# Minibinder interface review: RodZ

The target is cytoskeleton protein RodZ from an unclassified Candidatus Accumulibacter.

Target sequence: MLAPPGPSAAAAPANPAGAVVQSPGGQSQGAATINTPPAAVGDTLRLRFAEAAWIEVLDGRGEVLSTGFKPASSQQEITGQPPFSLVVGNARNVTVEYKGKTIDLESHTSKGVARLTVK

Starting binder sequence: GSPTTTNYKFESEDYVIFIEIVEEDGILNVTGMIFADNGKVVKLEFEASSDKDVDEVAEEAKEILKKAL

Modelled complex:
Amino acid sequence: MLAPPGPSAAAAPANPAGAVVQSPGGQSQGAATINTPPAAVGDTLRLRFAEAAWIEVLDGRGEVLSTGFKPASSQQEITGQPPFSLVVGNARNVTVEYKGKTIDLESHTSKGVARLTVK
Amino acid sequence: GSPTTTNYKFESEDYVIFIEIVEEDGILNVTGMIFADNGKVVKLEFEASSDKDVDEVAEEAKEILKKAL
Repeated sequence: MLAPPGPSAAAAPANPAGAVVQSPGGQSQGAATINTPPAAVGDTLRLRFAEAAWIEVLDGRGEVLSTGFKPASSQQEITGQPPFSLVVGNARNVTVEYKGKTIDLESHTSKGVARLTVK
Repeated sequence: GSPTTTNYKFESEDYVIFIEIVEEDGILNVTGMIFADNGKVVKLEFEASSDKDVDEVAEEAKEILKKAL
């Protein structure tokens, strides 16, 4: 029998930024390093934050993969199923890479907030 | 346990506000930004006691940001 869904819903709001990345050693840098959460399956978005910025990332399953403010001089890797829905506050100071390419945020930005789909 | 995070997004015709409140160790760490039509951006960051209602703290942060425009 398939395992019933665990209590993931109850914990999801508390897992912004993949707490696993905040685990031991090398937390900062590299916090966006290879140590993605276990069982992560899909494509990877890489975000770099020159200044503090807001992000909201949903994947094609409708799951919220990341939400909230990210510190200046930081980066995050987010894994999920495309297409991704992104909202980026302070977008001019954020770089998004997907499949080895830099994603154009500027053409999707109004009031400094970018809203786009990445697939 | 783990820190508890609550996120708010308030939108209107004139602005977009993002607020994040992280509760950890008896403290609410509040971060907010407002983006307005004139390109103005205001950032807000402060701490509050975890005894306070998170929704009320978020409303306070929202009003502060709106007044800063």

All structures and binding effects described here were computed, not measured.

## The binder's sheet and N-terminus

Mutant 1 combined E11→Q, V16→I, F18→M and G32→L in the starting binder, the initial baseline. E11 had formed a salt bridge with target R115, V16 had rested on target V113, F18 had lain against target W54, F69, V87, G89 and V113, and G32 had grazed target F69. Predicted affinity fell sharply. No reliable complex emerged. Losing both a charge pair and a central aromatic ring could explain this, but the mutations were not tested separately.

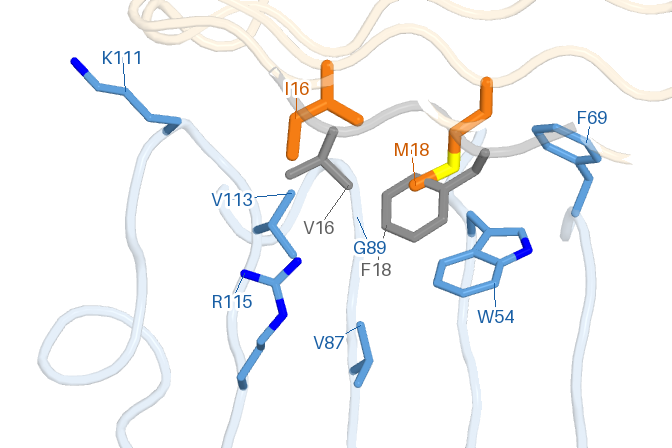
Binder F18→M and V16→I near target W54, F69, V87 and V113, with old side chains gray, new ones orange and target residues blue. In every panel, a dashed line is a polar contact in that particular model; the text counts only contacts that most of the models share.

Mutant 2 made F35→Y on the binder's third strand, where the phenylalanine sat against target G89, N90, G112 and V113. The mutation was predicted to be strongly deleterious, and the binder could not be placed with confidence. A ring so close to the target's backbone may have had no room for an added hydroxyl.

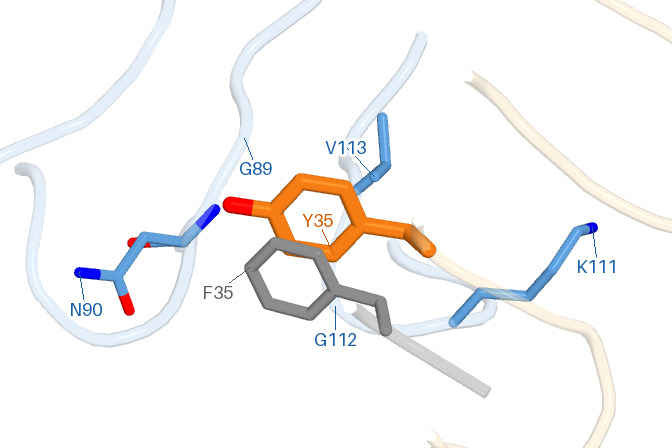
Binder F35→Y beside target G89, N90, G112 and V113.

Mutant 3 introduced S2→P in the binder's N-terminal loop, which had no lasting contact with the target. Predicted affinity rose, and this became the baseline. Proline made no steady contact either, so any benefit was presumably indirect, perhaps from a stiffer terminus.

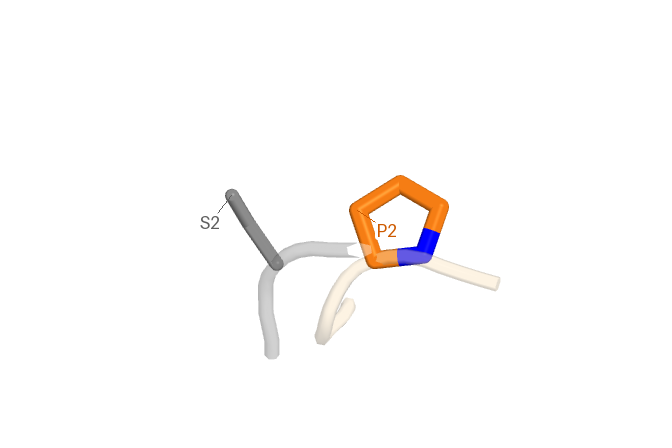
Binder S2→P, with no target residue close enough to show.

Mutant 4 brought together T4→I, E13→K, E20→Q and A36→M. Binder T4 had no steady partner, E13 made a backbone hydrogen bond to target K111, and A36 brushed that same lysine. E20 lay against target F69 and hydrogen-bonded to its backbone. The set was predicted to be beneficial and was carried forward whole. Q20 kept the packing without the hydrogen bond, while the other mutated positions behaved as before. The binder shifted, so that its M33 traded target N90 for A52 and its F35 left target G112. A neutral amide may suit the aromatic F69 better than a carboxylate, though no single mutation could be credited.

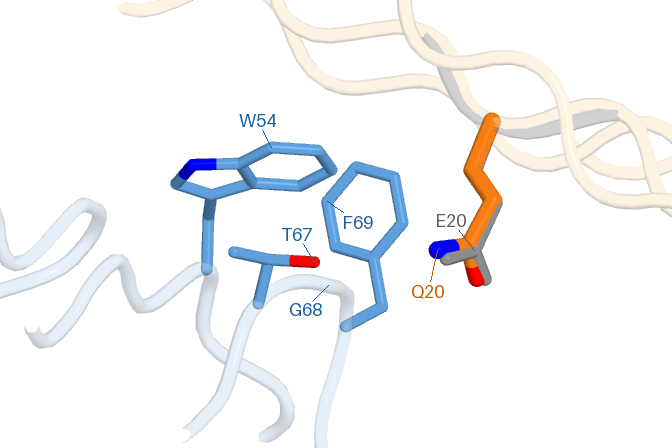
Binder E20→Q near target W54, T67, G68 and F69.

Mutant 5 changed the binder's first residue, G1→Q, where glycine had no stable target contact. The effect was predicted to be neutral, and the baseline was kept. The pose moved, but glutamine found no partner either.

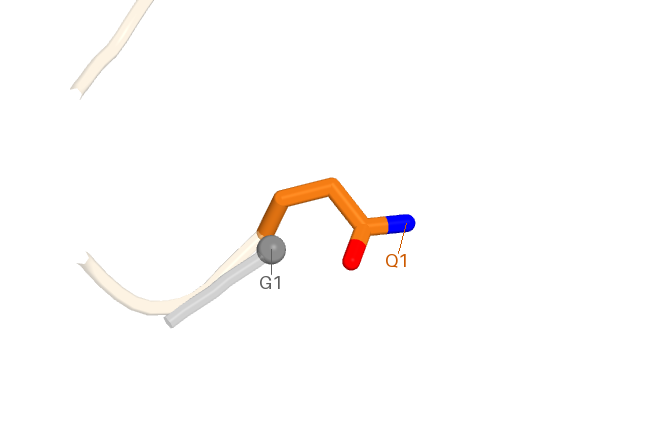
Binder G1→Q, with no target residue in range.

Mutant 6 made F35→W, replacing the binder ring that now met target G89, N90 and V113. A steep fall in predicted affinity followed, with no dependable binding pose. As with tyrosine, the larger side chain probably exceeded the available space.

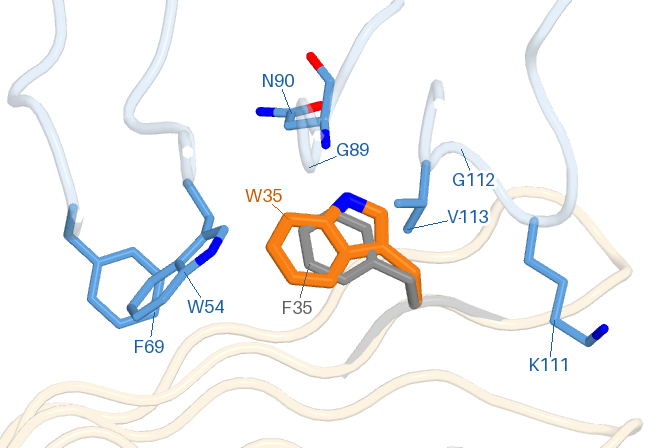
Binder F35→W among target G89, N90, G112 and V113 and their neighbours.

## Around target K111, R115 and F69

Mutant 7 reversed a charge on the binder's first strand with K9→E. The lysine had formed a salt bridge with target E56. This was predicted to be beneficial, and it became the baseline. E9 paired with target R115 instead, while binder E11 gained packing and a salt bridge with target K111. The backbone hydrogen bond to K111 passed from binder K13 to S12. An acidic strand apparently matched these basic target residues better than one of mixed charge.

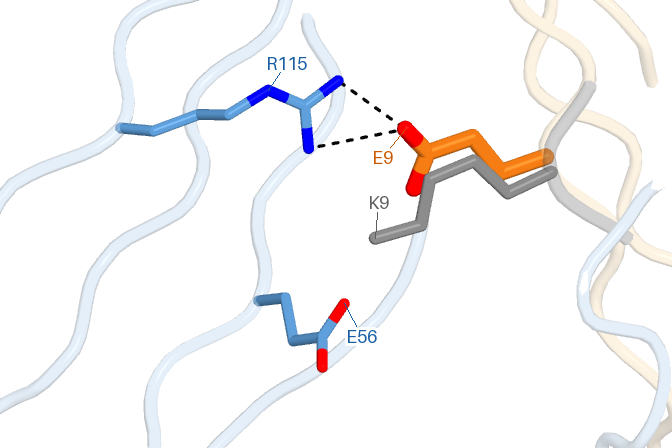
Binder K9→E with target E56 and R115.

Mutant 8 carried N29→S, at a third-strand binder position with no persistent target contact. Predicted affinity was essentially unchanged, and the mutation was not retained. Serine also stayed out of the interface, consistent with a tolerated polar swap.

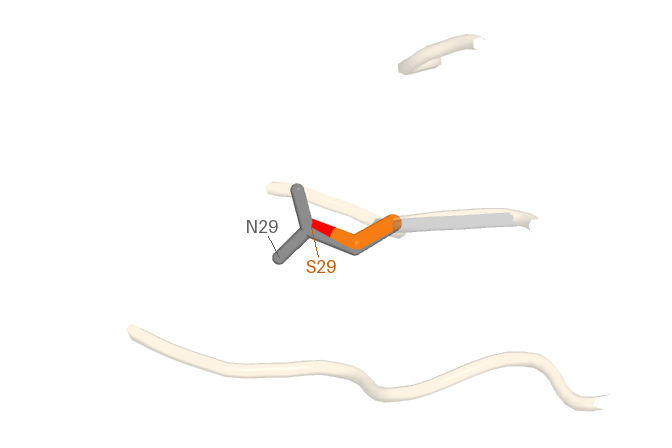
Binder N29→S, with no target residue nearby.

Mutant 9 made E11→I, removing the binder glutamate that lay against target K111 and formed salt bridges with both it and R115. Predicted affinity fell. In a shifted pose, isoleucine only grazed R115, and the likely cost was the lost charge pairing.

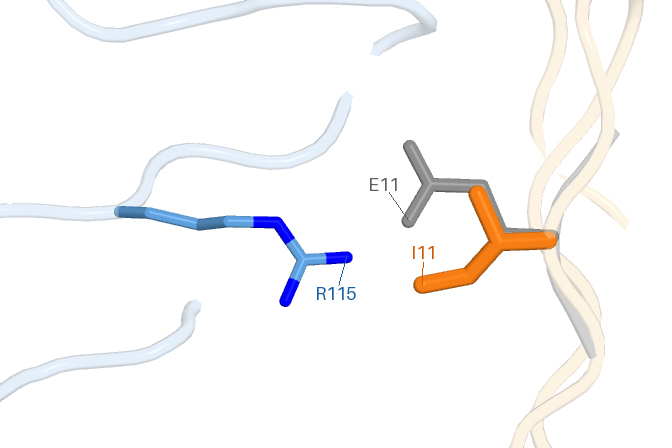
Binder E11→I near target R115.

Mutant 10 combined T6→N and F10→W with the reversions Q20→E and M36→A. Binder T6 and F10 had no steady target contacts, Q20 rested on target F69, and M36 lightly touched target R92, K111 and G112. The combination was predicted to be highly deleterious. N6 and W10 gained no partners, E20 still met F69, and A36 brushed only K111. As the pose moved, binder M33 lost target A52 and binder D37 lost its hydrogen bond to the K111 backbone. The reversions may have undone the earlier gain, but the other mutations could equally have disturbed the sheet.

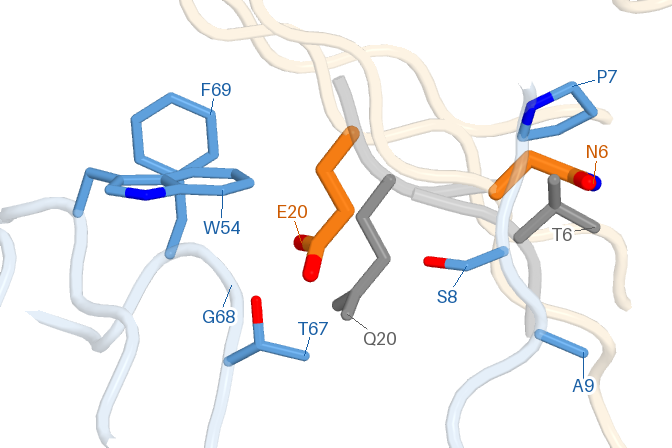
Binder Q20→E and T6→N, with target P7, S8, A9, W54, T67, G68 and F69.

Mutant 11 altered the binder's first strand with I4→E, E9→I, F10→M and E11→S. I4 and F10 had no regular partners, whereas E9 paired with target R115 and E11 with target K111 and R115. Predicted affinity dropped a long way. I9 and S11 made only glancing contacts, and binder D37 again lost its backbone hydrogen bond. In the altered pose, binder M10 and E59 reached target L2 and binder F18 met target G89. That packing apparently could not replace the salt bridges, although their share of the loss was not isolated.

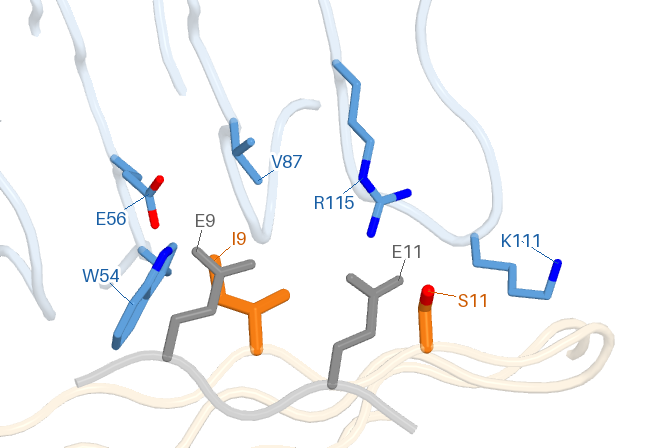
Binder E9→I and E11→S near target W54, E56, V87, K111 and R115.

Mutant 12 comprised N7→W, F10→L, M33→I and K62→L. Binder N7 had leaned on target W54 and hydrogen-bonded to target T67, and M33 had met target A52 and F69. Neither F10 nor the helix residue K62 had held a target contact. Together the mutations were predicted to be severely deleterious, and no trustworthy pose resulted. Bulk at position 7 or branching at 33 might have spoiled the fit, but the cause remained unresolved.

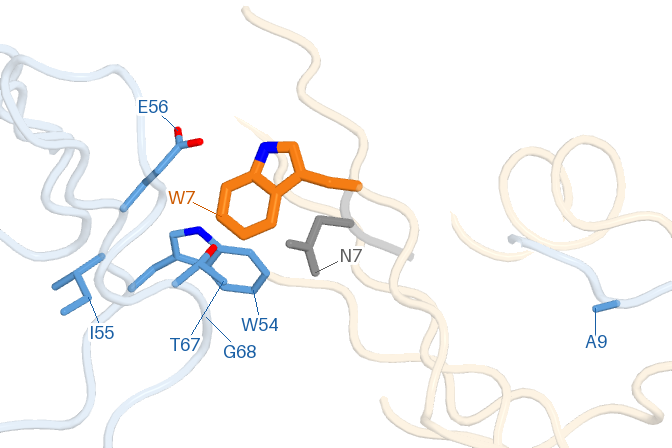
Binder N7→W near target W54, E56, T67 and G68.

Mutant 13 made E9→P at the binder glutamate paired with target R115. The mutation was predicted to be deleterious. The pose shifted, and proline held no steady contact. Besides removing the charge, it may have distorted the strand, since proline lacks a backbone amide hydrogen.

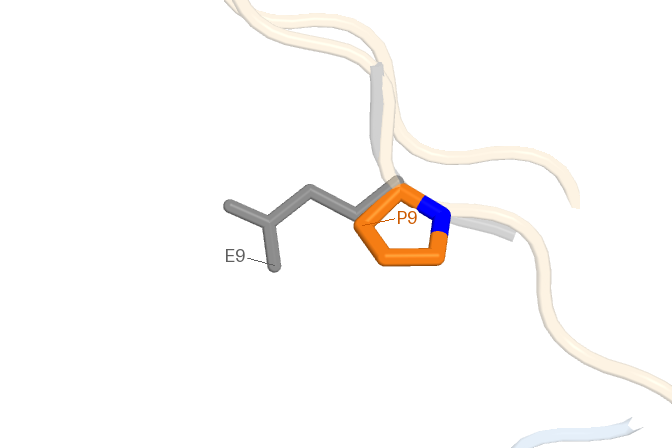
Binder E9→P, with no target residue close enough to draw.

Mutant 14 placed E11→Y at the binder position bridging target K111 and R115. The predicted loss of affinity was large. Tyrosine lay against R115 and hydrogen-bonded to it, but the binder moved, its E9 lost R115, and its S12 and V16 lost K111. Binder K13 and D37 picked up a hydrogen bond and a salt bridge to K111, respectively. As with isoleucine, an uncharged residue seemed unable to sustain the original charge network.

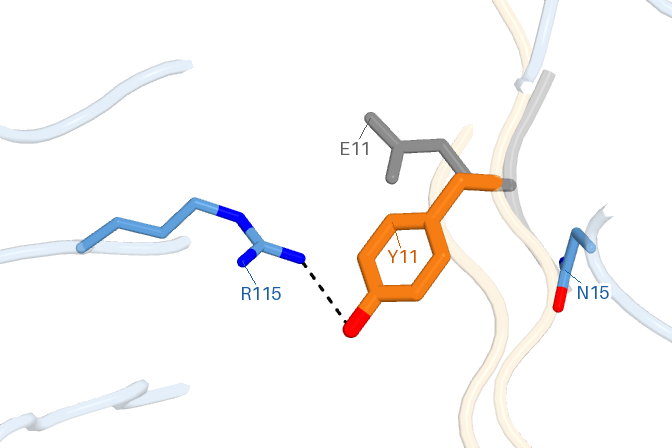
Binder E11→Y with target N15 and R115.

## The binder's third strand and the loop by target K111

Mutant 15 made M33→V, where the binder's methionine reached target A52 and F69. Predicted affinity fell markedly. Valine met target W54 and F69 instead. In the rearranged complex, binder F18 and Q20 lost F69 and binder N7 lost W54, while Q20 moved to target W54 and T67 and F35 reached target A53. The short, branched side chain probably could not fill methionine's space without displacing its neighbours.

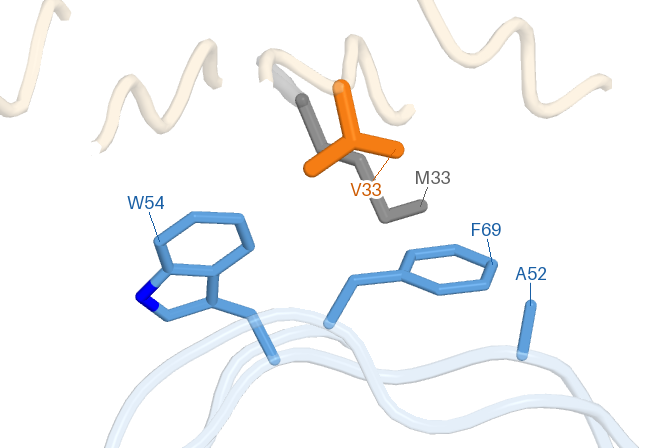
Binder M33→V with target A52, W54 and F69.

Mutant 16 made F35→G, removing the binder ring from target G89, N90 and V113. This was predicted to be neutral, so the baseline kept phenylalanine. Glycine only skimmed target K111, and binder E11 and S12 lost their contacts with that lysine. However, the pose adjusted so that binder M33 met target G89, V41 met target N90, and K43 formed a salt bridge with target E51. These gains may have offset the losses, suggesting that the site could accommodate a gap more easily than extra bulk.

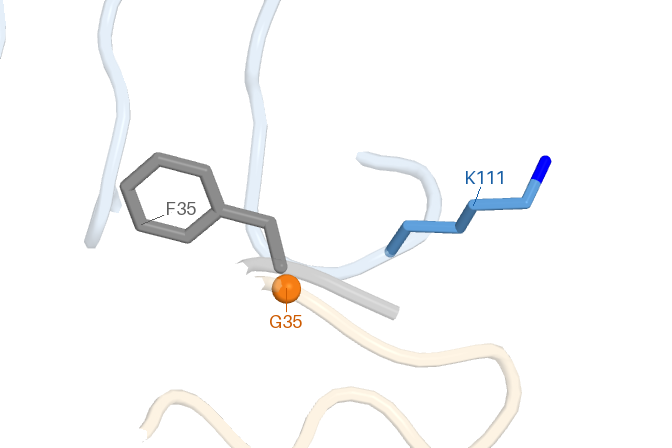
Binder F35→G near target K111.

Mutant 17 introduced M33→F at the binder position touching target A52 and F69. It was predicted to be strongly deleterious. Phenylalanine kept both partners, while the pose shifted and binder Q20 gained target W54. The contacts alone did not explain the loss, but together with valine the result hinted that methionine's slender, flexible shape mattered.

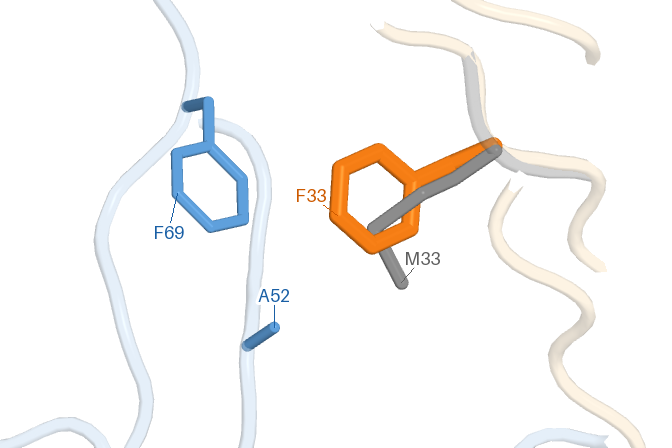
Binder M33→F against target A52 and F69.

Mutant 18 made D14→L in the loop between the binder's first and second strands, where aspartate had only grazed target K111. Predicted affinity fell heavily, and the complex could no longer be modelled reliably. So light a contact hardly accounted for this. Aspartate may have supported the turn or added useful negative charge near the lysine.

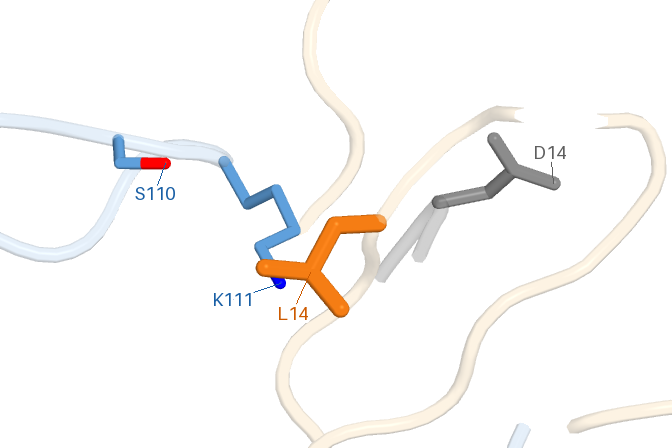
Binder D14→L near target S110 and K111.

## The interface as a whole

The best design was mutant 7, carrying S2→P, T4→I, K9→E, E13→K, E20→Q and A36→M. Its complex was modelled with confidence, and its predicted affinity was far above that of the starting binder.

Final binder sequence: GPPITTNYEFESKDYVIFIQIVEEDGILNVTGMIFMDNGKVVKLEFEASSDKDVDEVAEEAKEILKKAL

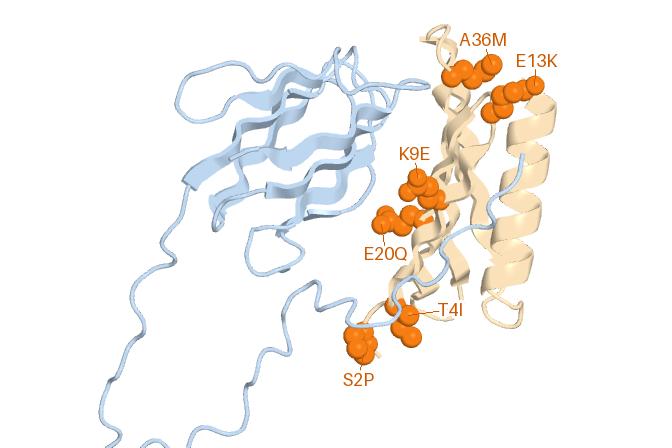
The final complex, with the target pale blue, the binder pale orange and side chains that differ from the start shown as orange spheres.

The predictions favored a binder sheet with an acidic side facing target K111 and R115. Glutamates at binder positions 9 and 11 supplied the salt bridges, and aspartate was preferred to leucine at 14. Binder S12 and D37 added hydrogen bonds at K111.

Beside this lay a largely hydrophobic patch. Binder F18 covered target W54, F69, V87 and V113, with V16 on target K111 and V113. Binder Q20 and T31 bordered target F69, and N7 engaged target W54 and T67. None of these binder positions was varied alone, so their side chains were plausible choices rather than established requirements.

The predictions also favored flexible, unbranched methionine at binder position 33, against target A52 and F69, and nothing larger than phenylalanine at 35, where even glycine was tolerated. They argued against uncharged replacements at 9 and 11, valine or phenylalanine at 33, tyrosine or tryptophan at 35, and leucine at 14.